Client: The target is a DUF2726 domain-containing protein from Aggregatibacter actinomycetemcomitans: MNKSEFNIFKSLTDLLNDEKYKGKNFRLFSQVGLGGIINTKTPYKSASQNEKNAFLAINSLRADFIILDCLGYPVVLIEYNGYGHNIENPAYRDIRKQYACQQVNLPLVIFYFKDDKNAAIEENNRKLEEVSRILLSHTVRK

The starting nanobody, our first reference, is: DVQLQASGGGSVQAGGSLRLSCVASQNNIRFFMMGWYRQVPGSQRERVALINAVMSGYAGSVEGRFTISRDNAKNSIYLQMNNLKPEDSAVYYCRAVYLRDYWGQGTQVTVSS

Predicted complex (target, then binder):
Amino acid sequence: MNKSEFNIFKSLTDLLNDEKYKGKNFRLFSQVGLGGIINTKTPYKSASQNEKNAFLAINSLRADFIILDCLGYPVVLIEYNGYGHNIENPAYRDIRKQYACQQVNLPLVIFYFKDDKNAAIEENNRKLEEVSRILLSHTVRK
Amino acid sequence: DVQLQASGGGSVQAGGSLRLSCVASQNNIRFFMMGWYRQVPGSQRERVALINAVMSGYAGSVEGRFTISRDNAKNSIYLQMNNLKPEDSAVYYCRAVYLRDYWGQGTQVTVSS
């Protein structure tokens, strides 16, 4: 885990210790393979070609971080994008990962690198708020 | 909700120092973005310094002279202001941001030539 990823991990750990999540048992994991966590709604053999393509794309991917609920279902995928000053440029994002998340309705939050410290602090705060909103709206599956 | 109480302002001669304090009413501010802003009459508030759990940043005009710090146990942030200049005279406001913006009431800093 590099220094920027560790800073995000620390920020997420501090966030999950917020009293508003007490009893929710959200769990944070780093450097996780997605193939065993994210499933299509339909069994693979009867899935549409779009669903099969999404499943195959997910099986080969890893995440910087994922937050799971108390039953082990994914809640939000978290990525760090360390490429350059044009960090919201689509060429610096893993398009396969974004598409796969959309197909399975898994929120994706991307923390972008900022070389200015004030901008980095503001980016971190904005993305922690996005994660918080996702956690607050999450309903545990039965 | 968070209430912020700023203090430590006052009058000093140019070249002097002041230390501002801001106490938050909530006791878990570790994931907040916090900072100091300043305003002179007729102007917009300007960012002076920001801090979070892992780093701090400064306006170019104060870098090297001002230091922001955080004490999570006391739910406080501080601004140590050294080598003060008349241009630093302003009302200083502390800010905390998590889902909402929270502002303190401000503390006056006056630097005489």

Where does it sit?

Consultant: On a mostly helical site: target residues N7 to L15, the D18 to K20 loop, and D116 to E129. Nanobody numbering here is sequential along the chain. All structures and binding effects are predicted from modelled interfaces, not measured.

Client: The first step is R30Y, in CDR1. Should it bind more tightly than the reference?

Consultant: No, less tightly, as predicted. Arginine rests against target D14, whereas tyrosine only grazes it, and binder Y98 shifts from target S132 toward D18 and K20. A positive side chain probably suits this acidic patch better.

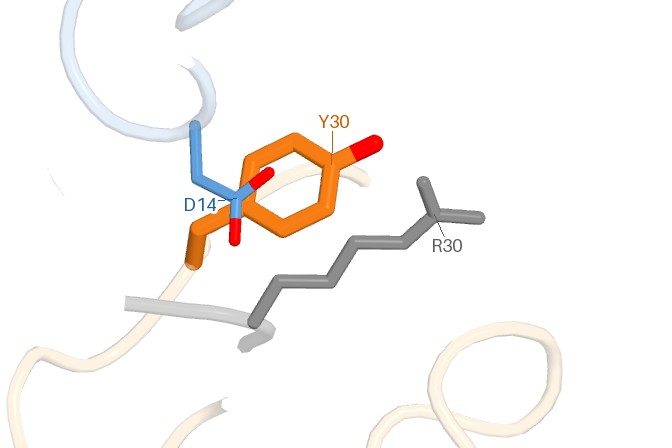
R30Y beside target D14, with the old side chain gray, the new one orange and target residues blue. In every panel, a dashed line is a polar contact in that particular model; the text follows the consensus of the predictions, so the two can differ.

Client: Is M33L, also in CDR1, a downgrade?

Consultant: Yes, a large predicted downgrade. Methionine lies across target I121, E122 and N125. The leucine variant has no reliable placement, so its contacts offer no explanation.

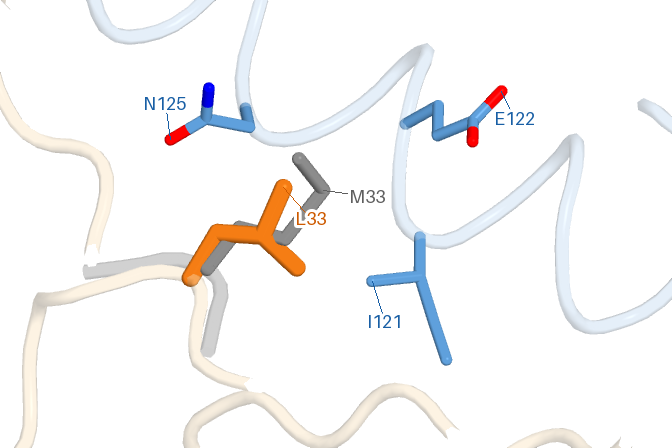
M33L with target I121, E122 and N125.

Client: Does G57L, in CDR2, strengthen or weaken binding?

Consultant: It is predicted to weaken it greatly, leaving the binding position uncertain. Glycine skims target K117, N118 and I121, and there may be no room for leucine.

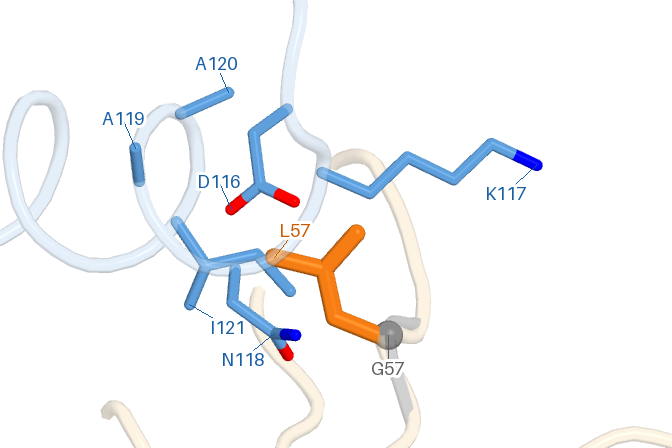
G57L laid onto the reference pose, with target D116 to I121.

Client: Do M33L, M55E in CDR2 and Y98N in CDR3 together bind more tightly?

Consultant: No, far less tightly in the model, with no dependable pose. In the reference, binder M55 touches target K117, A120 and I121, while binder Y98 touches target L15 and hydrogen-bonds to S132. M33L alone is already very costly here, so the other changes can't be judged.

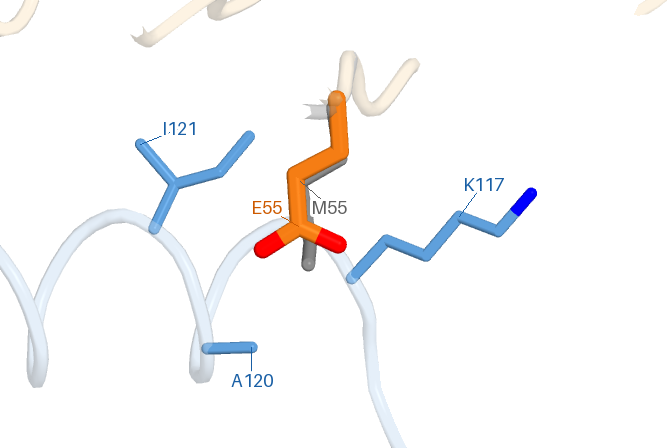
M55E laid onto the reference pose, with target K117, A120 and I121.

Client: Should I count I51T, N52K and Y58Q, all in CDR2, as a downgrade?

Consultant: Yes, a severe predicted one, with no settled arrangement. Originally binder I51 brushes target I121, binder N52 sits against it, and binder Y58 makes a backbone hydrogen bond to target N118. The loop's fit may be disturbed, but no single change can be blamed.

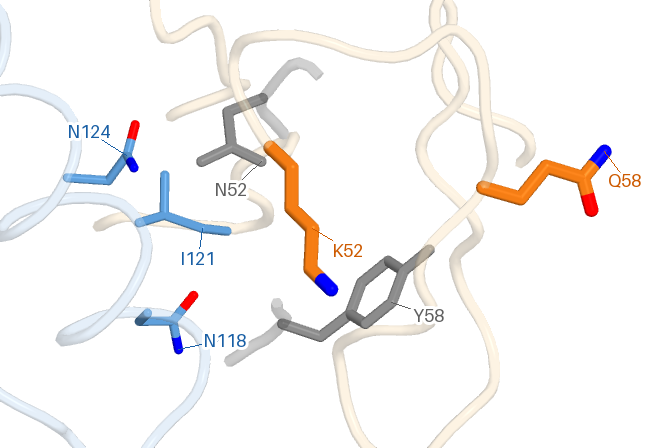
N52K and Y58Q laid onto the reference pose, with target N118, I121 and N124.

Client: Which way do F32N, S56T and L99G, one in each CDR, move binding?

Consultant: They are predicted to strengthen it, and all three enter the reference. Binder F32 has no steady contact, but asparagine touches target L128 and hydrogen-bonds to E129, a natural partner for its amide. Glycine at 99 gives up leucine's packing but keeps the backbone hydrogen bond to E129. Position 56 stays peripheral. Elsewhere, binder R30 reaches target D18 as binder F31 leaves L15 and D18. The new hydrogen bond may help, though the credit belongs to the set.

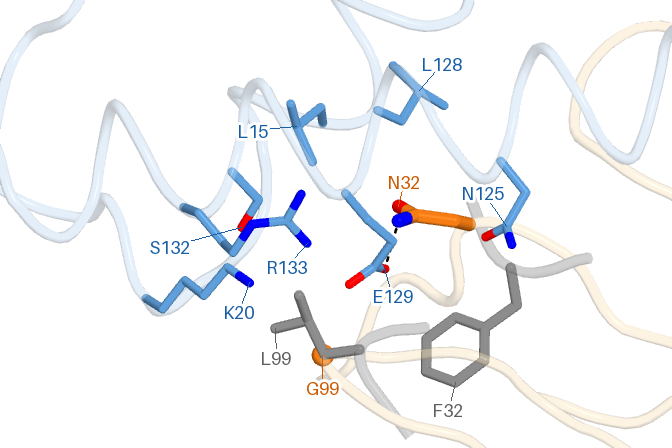
L99G and F32N, with target residues including N125, L128 and E129.

Client: Do R30K, M33A and Y58H bind more tightly than this new reference?

Consultant: No, the prediction is much weaker binding. Lysine keeps arginine's salt bridge to target D14 but loses N17 and D18. Alanine hardly reaches target I121 and N125, and histidine lacks the backbone hydrogen bond to target N118. Any of these losses could contribute.

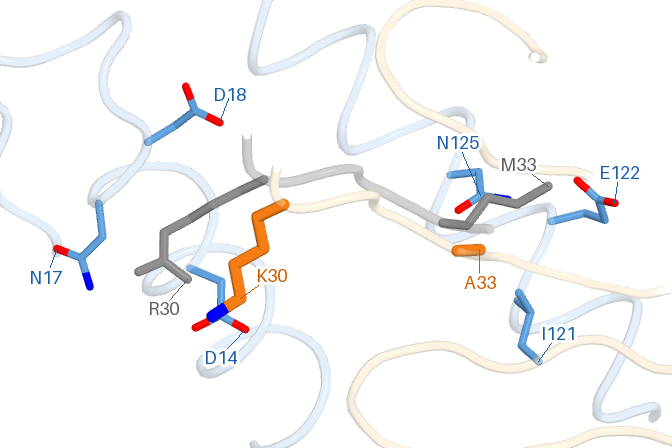
R30K and M33A, with target D14, N17, D18, I121, E122 and N125.

Client: Is the combination of I29N in CDR1, I51K and G99E a downgrade?

Consultant: Yes, a large one as computed. Position 29 loses its faint touch on target D18, and 51 still only brushes target I121. Glutamate at 99 gains a salt bridge to target K20 but loses the backbone bond to E129. Binder N32 also loses its bond to E129, and binder R30 its bridge to target D14. The new bridge apparently can't repay those losses.

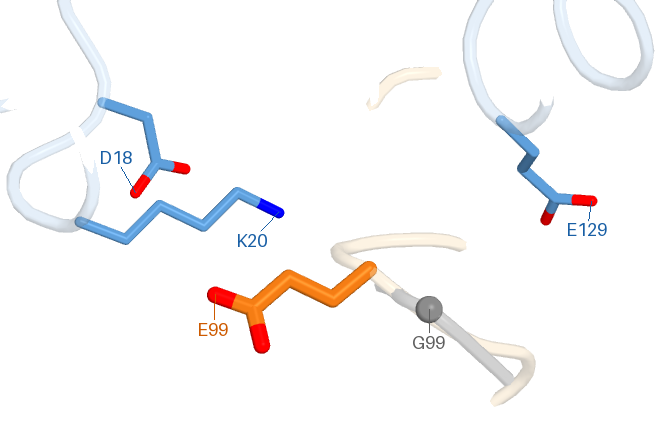
G99E with target D18, K20 and E129.

Client: Does M55E alone strengthen or weaken binding?

Consultant: Neither; predicted binding stays about the same, so we keep methionine. Both side chains lie against target I121, glutamate perhaps through its short carbon stem.

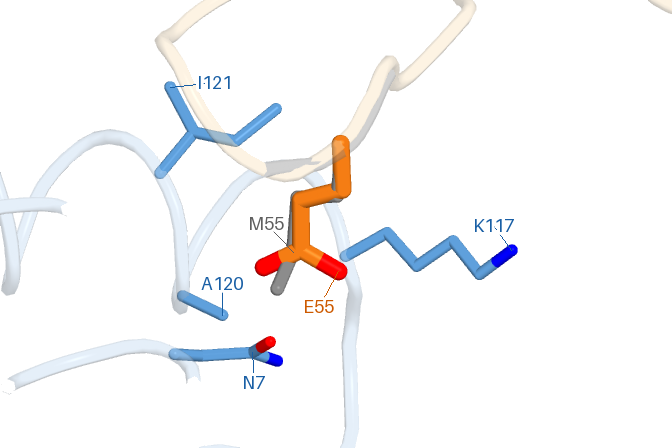
M55E with target N7, K117, A120 and I121.

Client: Does L50H, in CDR2, give tighter binding?

Consultant: No, far weaker predicted binding, and the model can't place it with confidence. Leucine nestles among target N118, I121 and E122. A rigid, polar ring probably suits the greasy I121 surface poorly.

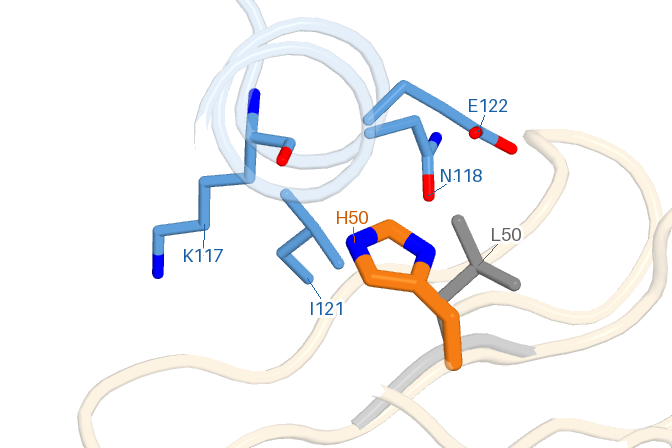
L50H laid onto the reference pose, with target K117, N118, I121 and E122.

Client: Would M55V be a downgrade?

Consultant: Yes, in the prediction. Valine keeps target I121 and adds K117, while binder N32 gains target N125 and binder V97 loses E129. These contacts don't clearly explain the drop. Since methionine and glutamate fare alike, length or flexibility may matter more than greasiness here.

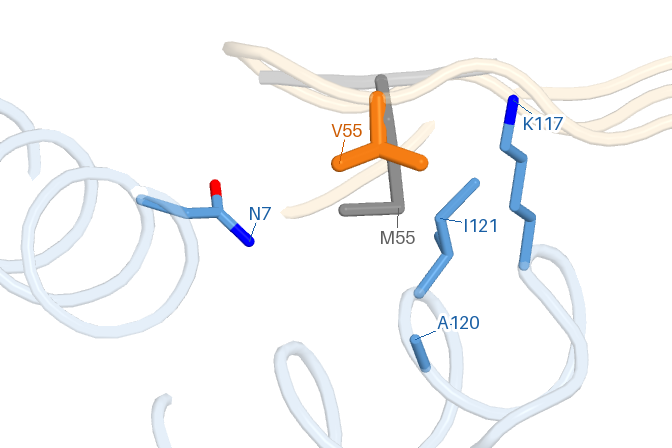
M55V with target N7, K117, A120 and I121.

Client: What does A53V, in CDR2, do to binding?

Consultant: It is predicted to strengthen it, so valine joins the reference. Alanine just skirts target K10 and D14, whereas valine settles against S11 and D14. The extra methyl groups probably fill a gap beside the helix, outweighing binder R30's lost backbone bond to target D18.

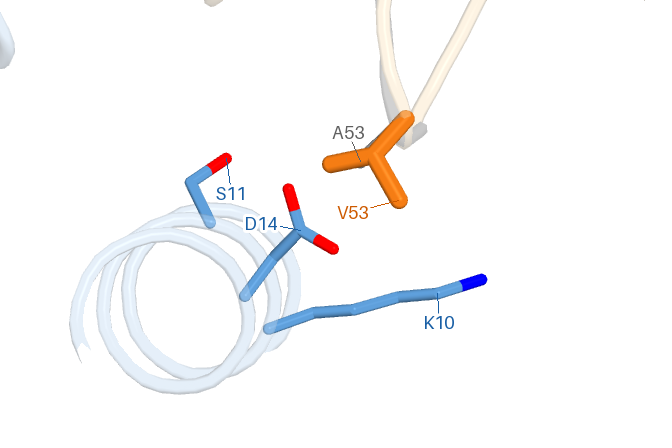
A53V with target K10, S11 and D14.

Client: On this reference, does M33L bind more tightly?

Consultant: No, about as tightly in the model, so methionine stays. Leucine retains target I121 and N125, dropping E122. The same change is very costly in the starting design, suggesting that its effect depends on the surrounding binder residues.

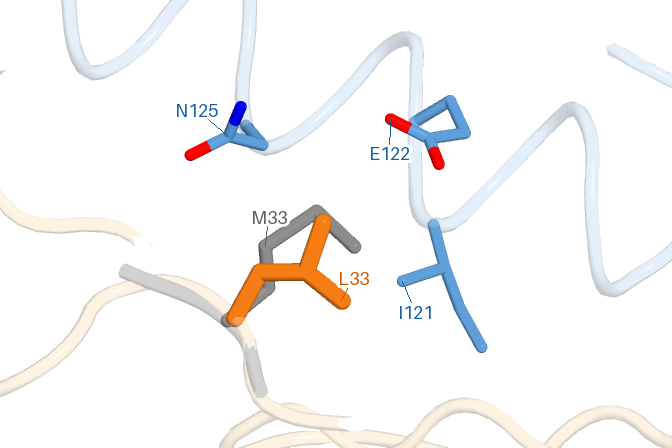
M33L with target I121, E122 and N125.

Client: Is D101T, in CDR3, a downgrade?

Consultant: No, essentially a lateral move by prediction, and aspartate stays. Neither residue makes steady contact with the target, which probably explains the indifference.

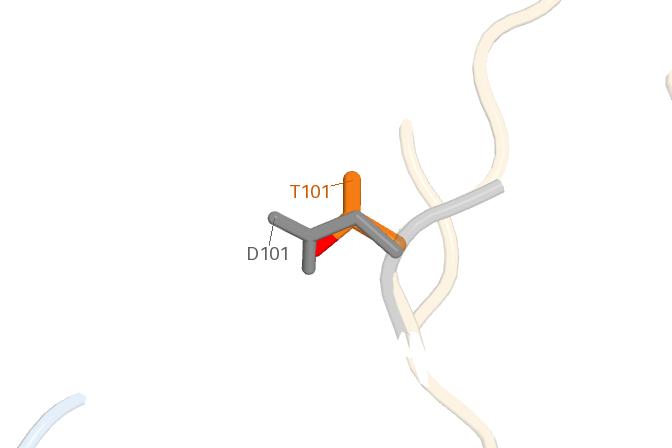
D101T, with no target residue close enough to draw.

Client: Does Y98R strengthen or weaken binding?

Consultant: It is predicted to strengthen it, and is kept. Tyrosine now hydrogen-bonds to target D18 and leans on K20. Arginine forms a salt bridge with D18, which seems to outweigh sitting near the like charge of K20. Binder N32 also gains a hydrogen bond to target N125, while binder V97 leaves E129.

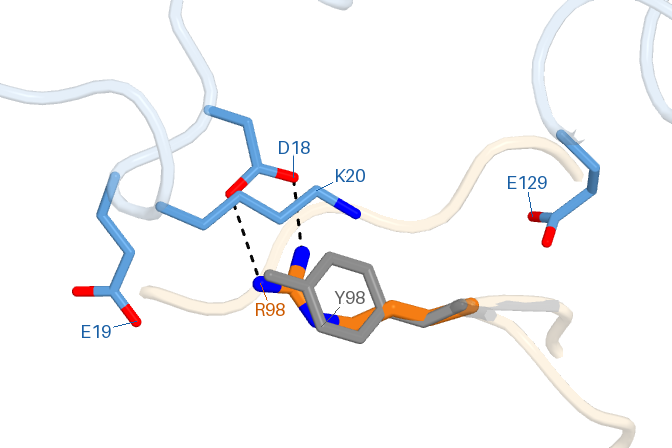
Y98R with target D18, E19, K20 and E129.

Client: Which design is best overall?

Consultant: The one carrying F32N, A53V, S56T, Y98R and L99G. It has a confidently modelled interface and far stronger predicted binding than the start: DVQLQASGGGSVQAGGSLRLSCVASQNNIRFNMMGWYRQVPGSQRERVALINVVMTGYAGSVEGRFTISRDNAKNSIYLQMNNLKPEDSAVYYCRAVRGRDYWGQGTQVTVSS

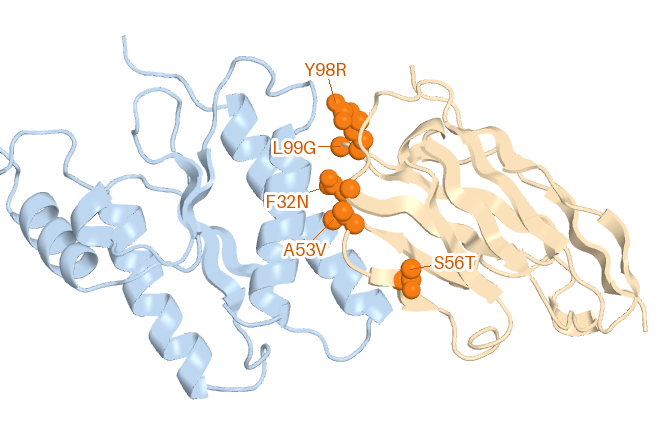
The final complex, target pale blue and binder pale orange, with changed side chains as orange spheres.

Client: So what does this target want from a binder?

Consultant: The predictions favor nonpolar cover for target I121, from binder L50 and M33, with N52 and a long side chain at 55 alongside. They favor arginines at binder 30 and 98, facing target D14 and D18, and valine at 53 against D14. Binder N32 supplies hydrogen bonds to target N125 and E129, while binder Y58 and G99 make backbone bonds to N118 and E129, although none of those three is tested alone.

They disfavor tyrosine at binder 30, histidine at 50, valine at 55 and leucine in place of G57, and leucine at 33 is tolerated only in the later setting. Be wary, too, of combined changes that gain a salt bridge at the expense of the established bonds to target D14 and E129.